Designing a minibinder against a Desulfovibrio vulgaris universal stress protein

One methionine on the target, a universal stress protein from Desulfovibrio vulgaris, offered a binder two kinds of contact: a nonpolar side chain to lie against and a backbone to hydrogen-bond with. The starting design, a 66-residue minibinder, used both. All structures and binding outcomes described here were computed, and none came from measurement.

Target sequence: MKLLVPYDGSPQSDKALDTAVHLAQGMGGAIVVVNVVPDLCLMSEEIPAGDCDAVSRALDMNGSVALHRAGEKLKGSGVEVETVMKSGRIVDSILDVAQERSIDCIVIGAHGRHKALRMLLGSVSSKVAELSSCNVLIVK

Starting binder sequence: MIQIFRIRDNLLLVKVDGRYFVVFKSENGRYKAIIIDVEKDKGVARVESDSLDYVLDFVKRFLESQ

The predicted pose of the binder on its target:
């Protein structure tokens, strides 16, 4: 069994990671941890082209630090771990990794106080649950 | 959760709750902010002013309304 954990270092993604570790330990599974780095310059033409590399590098570094922290947290857990950094649209990238890695279940954190709004308008967790072809576990 | 990235003297990136990214730029006494919603994959607001306080207040009000 293979679990996918979208991770950005937030408390909610930490909770999702902890839950995934417990599940994988219980069933002898593996974990893929994904960080999605949004390409802000593709999302907005208002960012000057000369600033794009610097913005990208800052976000790549942030993603690298988050994935390193996740890897360190899973050391000694006895669970096989792969970390993946993707650049692009958040939901699409999560779903792409789920297919590419033959994920059985996506384990994803919920946003706290905005849950009801996200359920109506679509948050990352809500859209992943709606569009995923594999099981999704939303961690509260 | 708010994370701030000081990229250059005149360029600041702010990540809000993993969804909103605000690019602040200053140039020639003017202040500009671009708000990007990564769930919508696009810029959703922008503001430019001679007053930094005006720009900061605009961004605060916009994000609070979301």

The binder met the target mainly through its five strands. Its G43 paired backbone to backbone with that methionine, target M43, while its nonpolar side chains covered target P38, L40, I47 and a helical surface from A54 to L59. Salt bridges reached target E46, D51 and R89. Each candidate was made from the best design so far and compared with it, and substitutions were carried forward only when predicted affinity rose.

1. With F5H+I34L, predicted affinity fell. Histidine in the binder's first strand still lay against target N62, and leucine in the fourth still met target E46 and I47. Elsewhere, binder K15 gained a salt bridge to target D8, but binder V23 lost target I47 and binder E39 lost a backbone hydrogen bond with target K127. The new shapes may have shifted the fit, although neither substitution could be blamed alone.

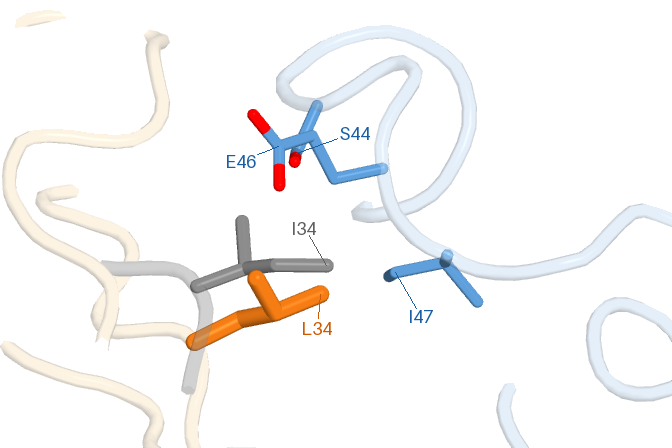
I34L beside target S44, E46 and I47, with the old side chain gray, the new one orange and target residues blue. These views use one predicted model apiece and draw its polar contacts as dashes; the text goes by what most predictions agree on, which may be fewer bonds.

2. I34Y lowered predicted affinity. The tyrosine hydrogen-bonded to target E46 and reached target S44, but gave up the isoleucine's contact with target I47, as did its strand neighbour, binder I36. A large ring with a polar tip apparently fitted this spot less well than a compact, branched side chain, despite the added hydrogen bond.

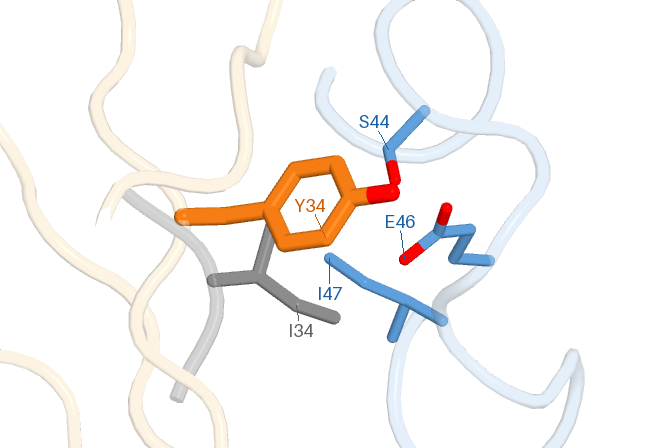
I34Y with target S44, E46 and I47.

3. I36T+E39R brought a large fall in predicted affinity. In the binder's fourth strand, I36 had covered target L40, M43, S44 and I47, while E39 in the following loop had met target S123, V124 and K127. The candidate could not be placed reliably on the target. Threonine offers less nonpolar surface, and arginine could have been repelled by target K127, so either might have contributed.

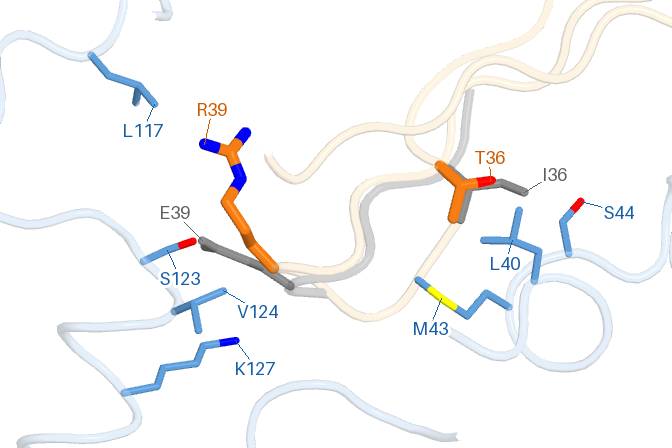
I36T and E39R among target L40, M43, S44, L117, S123, V124 and K127.

4. Predicted affinity for F21N+K42I fell. From the binder's third strand, the F21 ring had spanned target P38, L40 and L59, whereas the small, polar asparagine reached only L40. Binder position 42 merely grazed target M43 as either lysine or isoleucine. The missing ring was the likelier cause, though this pair did not isolate it.

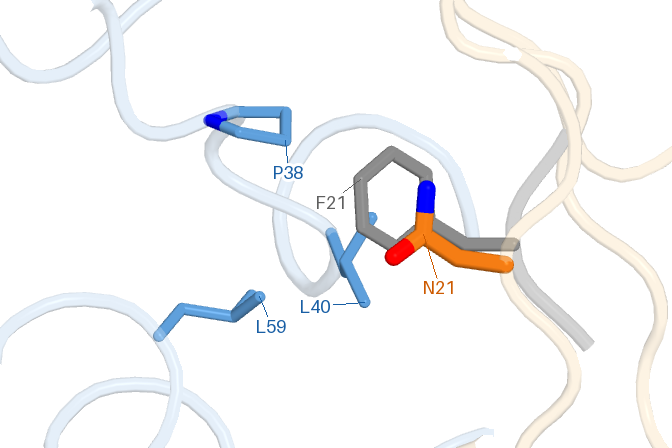
F21N facing target P38, L40 and L59.

5. K32R left predicted affinity about the same. The lysine, in the binder's fourth strand, had formed a salt bridge with target E46, while the arginine only brushed target P48. That bridge therefore seemed dispensable, perhaps because binder R46 also paired with the same target glutamate.

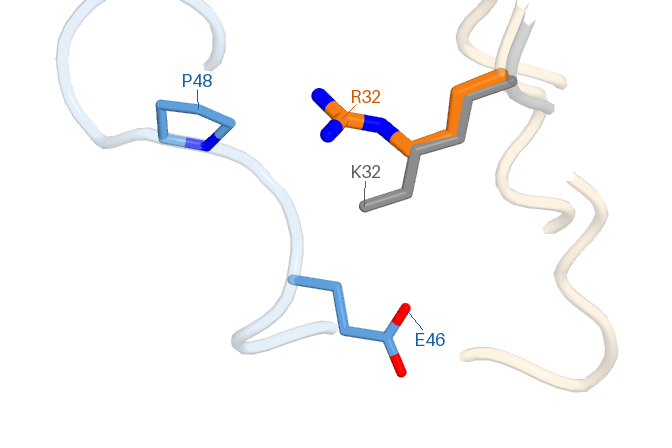
K32R near target E46 and P48.

6. For E39K+Q66K, predicted affinity fell steeply. No dependable bound arrangement emerged. Binder Q66, at the chain's end, had made only glancing contact with target H114 and L117, whereas binder E39 had been part of the interface. A positive charge at position 39, close to target K127, was again a plausible problem, but again it came with another substitution.

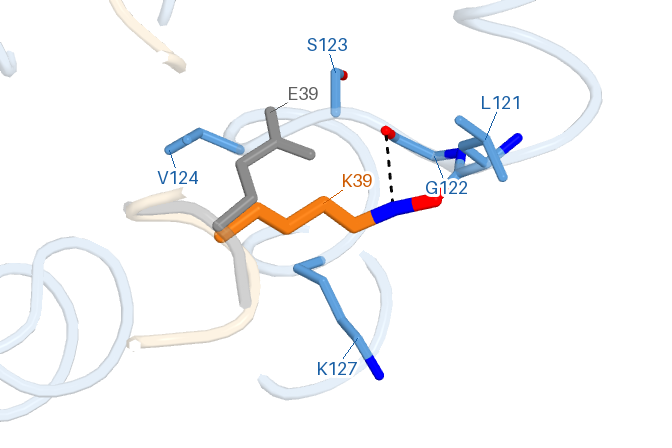
E39K with target L121, G122, S123, V124 and K127.

7. I7V+R46Y made little difference to predicted affinity. In the first strand, isoleucine had touched target A54, V55 and A58, and the shorter valine kept only A54. In the fifth, tyrosine rested against target E46 without the arginine's salt bridge, and binder K32 lost its bridge to that glutamate too. A new salt bridge from binder D17 to target R113 may have offset these losses.

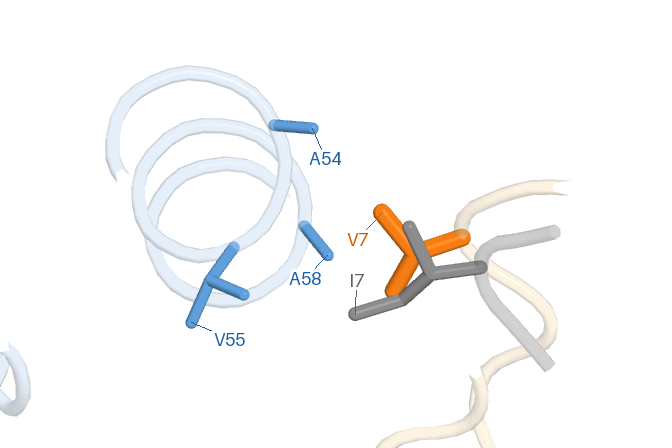
I7V against target A54, V55 and A58.

8. I7G+K25E sharply lowered predicted affinity. The binder's placement became uncertain, leaving only the old contacts to reason from. Glycine removed the side chain that had met target A54, V55 and A58, and it also tends to destabilize strands. In the third strand, glutamate reversed the charge of a lysine that had paired with target D51. Either change could have been costly.

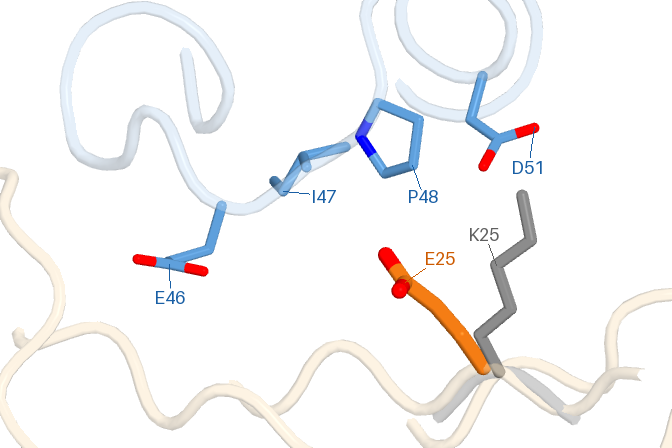
K25E, laid onto the earlier design's pose, with target E46, I47, P48 and D51.

9. With F21S alone, predicted affinity fell. Like asparagine before it, serine kept target L40 but lost P38 and L59. Binder Q66 gained a backbone hydrogen bond with target R113, evidently without making up the difference. This single substitution suggested that the target's nonpolar patch needed a side chain broad enough to cover it.

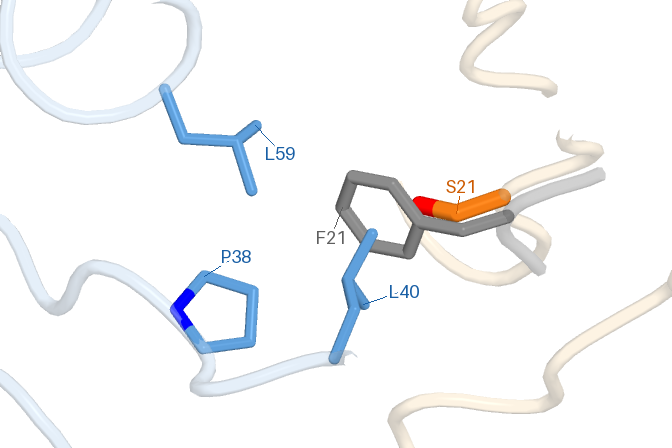
F21S facing target P38, L40 and L59.

10. K32Y+D41E held predicted affinity roughly level. Tyrosine gave up the salt bridge to target E46 and found no lasting partner, further evidence that binder position 32 mattered little. In the fifth strand, glutamate preserved the aspartate's contact with target M43 and its salt bridge to target R89, so a longer acid appeared acceptable there.

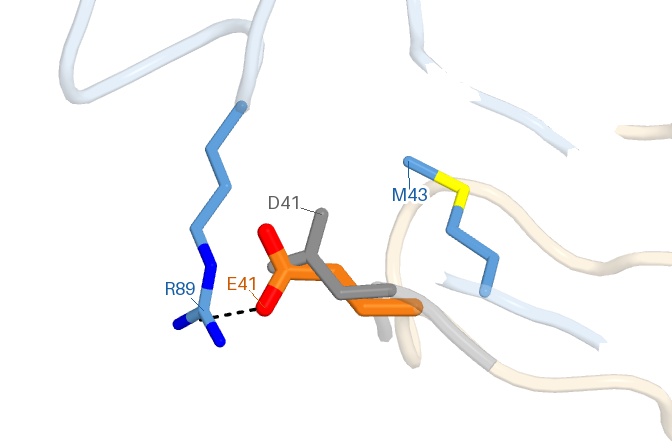
D41E beside target M43 and R89.

11. F21Y+K32R raised predicted affinity, and this candidate became the best design so far. Tyrosine kept an aromatic ring across target P38, L40 and L59, while arginine scarcely touched target E46. Binder F5 gained target L59, although binder I34 and I36 lost target I47. Since K32R alone had been neutral, F21Y probably supplied the benefit. Its hydroxyl showed no new hydrogen bond to the target, however, and the contacts did not clearly explain the rise.

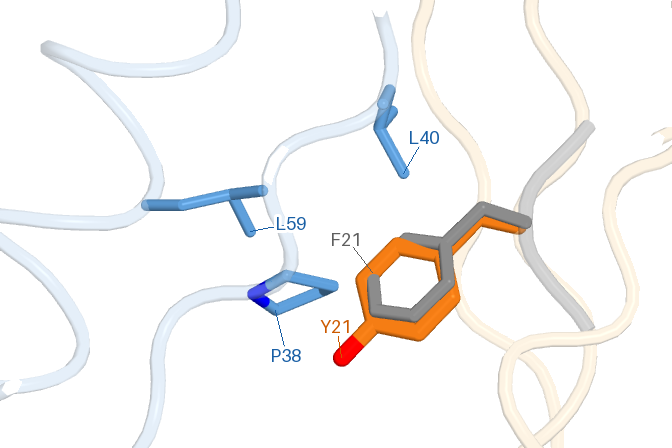
F21Y facing target P38, L40 and L59.

12. After R19Q, predicted affinity was essentially unchanged. This third-strand arginine had no persistent contact with the target, and glutamine only skimmed target H111. Removing the positive charge thus neither broke nor made a substantial interaction.

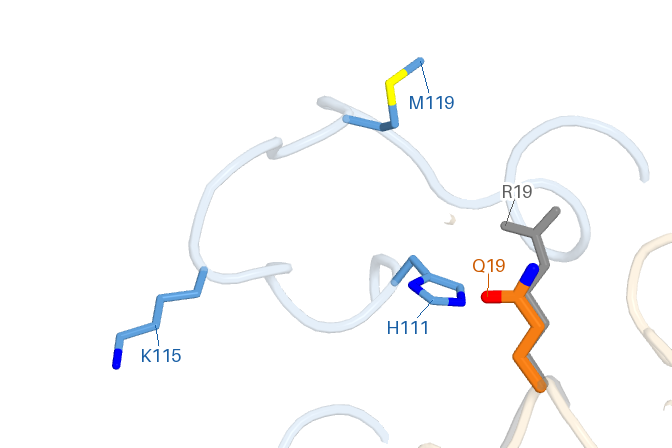
R19Q near target H111, K115 and M119.

13. With E39V, predicted affinity rose, and the substitution was carried forward. Valine lost the backbone hydrogen bond with target K127 but nestled against target G122, S123, V124 and K127. Binder K15 also gained a salt bridge to target D8, and binder R19 a hydrogen bond to the backbone of target G122. A small nonpolar residue is easier to bury than a charged one, which may explain the gain and was consistent with the falls in candidates carrying arginine or lysine here.

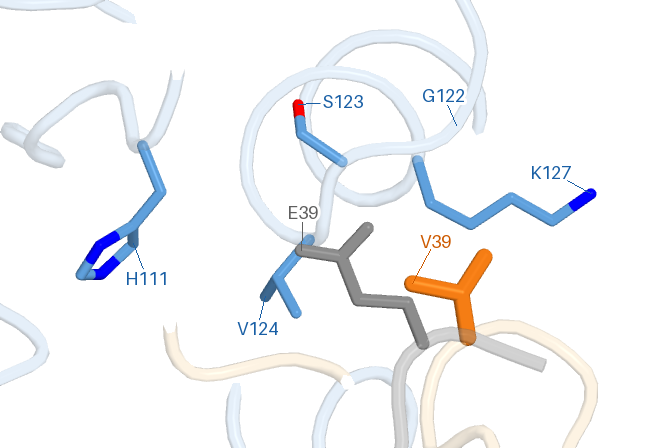
E39V among target H111, G122, S123, V124 and K127.

14. N10D+G43Q produced a rise in predicted affinity, and both substitutions joined the best design so far. Binder position 10, in a loop, had no stable target contact before or after. In the fifth strand, glutamine retained the glycine's backbone pairing with target M43 and added hydrogen bonds to target S44 and E46. Supplying a polar side chain beside these polar residues was the likelier source of the gain, although G43Q was never tested alone.

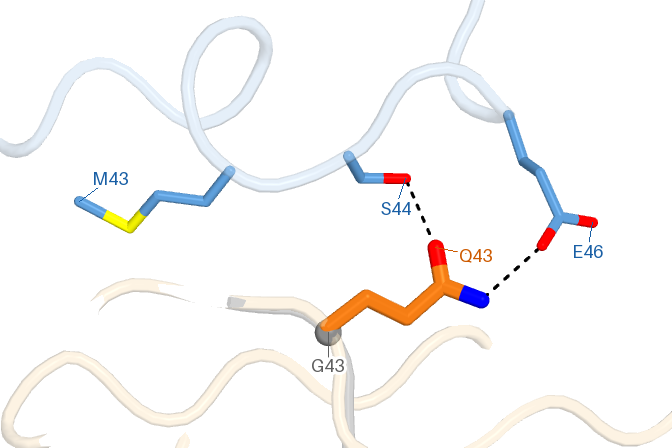
G43Q alongside target M43, S44 and E46.

15. R8N+Y21K sent predicted affinity far down. No trustworthy model of the complex resulted. Binder R8, in the first strand, had formed a salt bridge with target D51, and binder Y21 had by now covered target I90 as well as P38, L40 and L59. The pair removed a charge partner and offered lysine to a nonpolar patch, both plausible penalties that could not be separated.

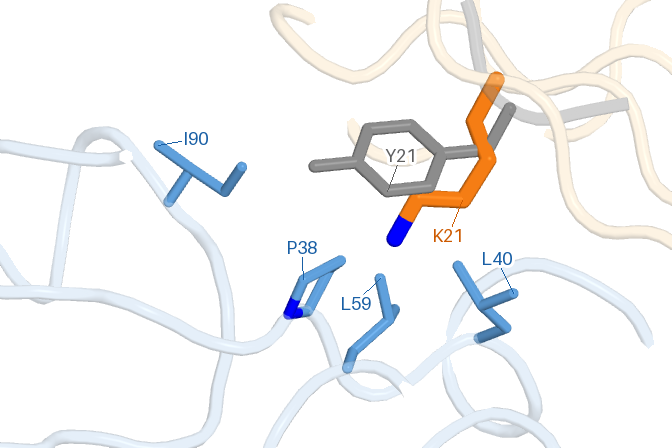
Y21K, laid onto the earlier design's pose, with target P38, L40, L59 and I90.

16. With R19Y+Q66R, predicted affinity fell. Tyrosine spread over target H111, M119, G122 and S123 but lost the arginine's hydrogen bond to the G122 backbone. The binder's new terminal arginine made a backbone pairing with target M119. Meanwhile, binder I7, Y21 and I36 lost target A58, I90 and S44, respectively. Added contact on one side may have come at the expense of the established fit.

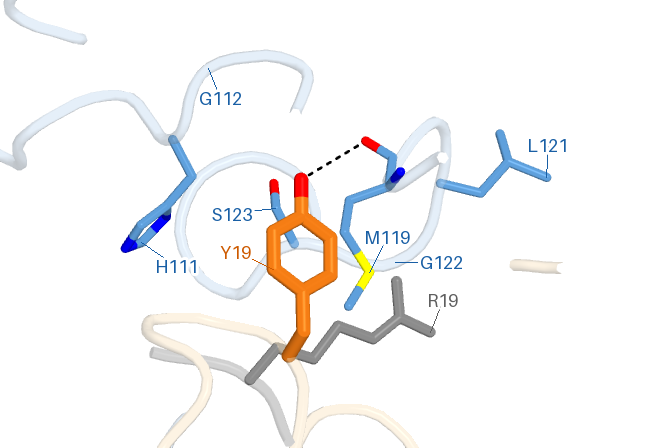
R19Y among target H111, G112, M119, L121, G122 and S123.

17. L13I+D41Q caused a steep fall in predicted affinity. In the second strand, leucine had touched target V55 and L59, while isoleucine, which branches nearer the backbone, reached only V55. Glutamine stayed against target R89 and met M43, but removed a negative charge lying near both target R89 and D92. Binder Y21, V23 and V39 also lost target I90, I47 and V124, respectively. Looser nonpolar packing may have contributed, but neither substitution could be singled out.

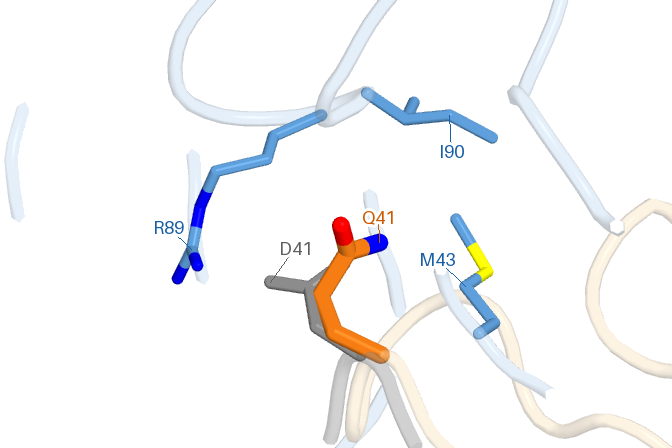
D41Q beside target M43, R89 and I90.

18. G18N+R46K hardly moved predicted affinity. Binder position 18, in a loop, stayed at the fringe of the interface, with asparagine lightly touching target D8, S10 and V124. Lysine preserved the arginine's salt bridge to target E46, suggesting that either positive side chain could serve.

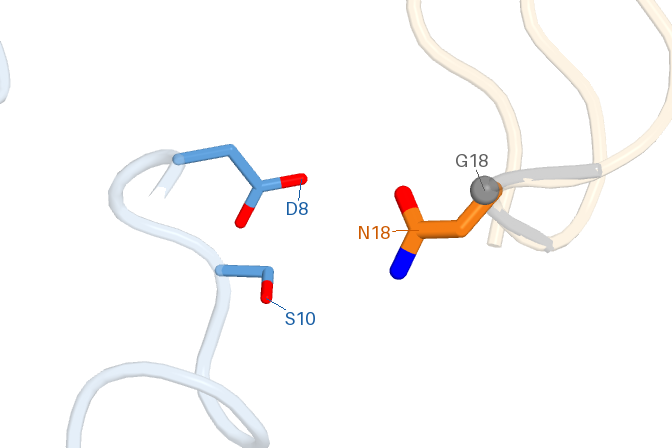
G18N near target D8 and S10.

19. I7V on its own left predicted affinity about where it was. Valine kept target A54 and V55 but lost A58, while binder L11 picked up contact with target V55. This helical surface appeared to tolerate a slightly shorter nonpolar partner, in agreement with the earlier candidate containing I7V.

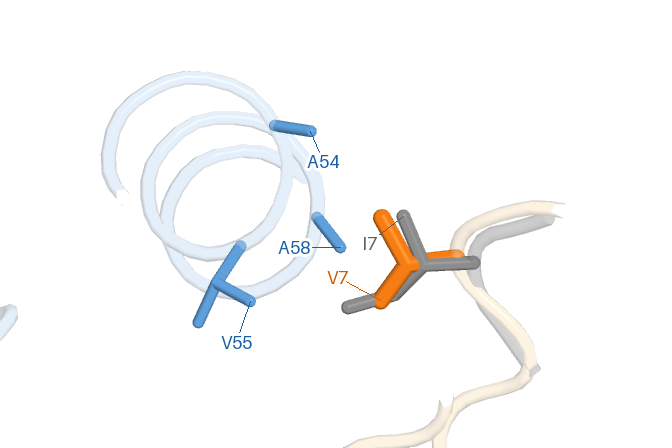
I7V against target A54, V55 and A58.

The best design overall was candidate 14, carrying N10D+F21Y+K32R+E39V+G43Q. Its predicted affinity was far above that of the starting design, and its interface was modelled with confidence.

Final binder sequence: MIQIFRIRDDLLLVKVDGRYYVVFKSENGRYRAIIIDVVKDKQVARVESDSLDYVLDFVKRFLESQ

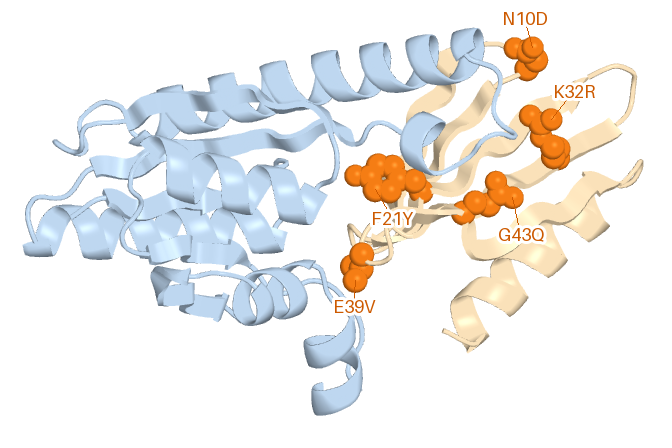
The whole final complex, with the target pale blue, the binder pale orange and side chains that differ from the start as orange spheres.

Taken together, the predictions favored a nonpolar core bordered by well-matched polar contacts. Binder position 21 did best with an aromatic ring, probably tyrosine, over target P38, L40, L59 and I90. Position 39 did best with a small nonpolar valine against target S123, V124 and K127. At position 43, glutamine appeared useful for hydrogen-bonding to target S44 and E46 while the backbone held target M43. The best design also kept L13, I34 and I36 for packing, R8 and K25 opposite target D51, and an acid at position 41 beside target R89, although the evidence for most of these came from paired substitutions. Binder position 7 accepted isoleucine or valine, and positions 32 and 46 tolerated the replacements tried.

The predictions disfavored small polar residues at binder position 21 and tyrosine at 34. Less directly, they argued against positive charge at 21 or 39, and against removing the positive partners of target D51. Extra contacts at the rim brought no predicted benefit when packing across the target's nonpolar surface was lost with them.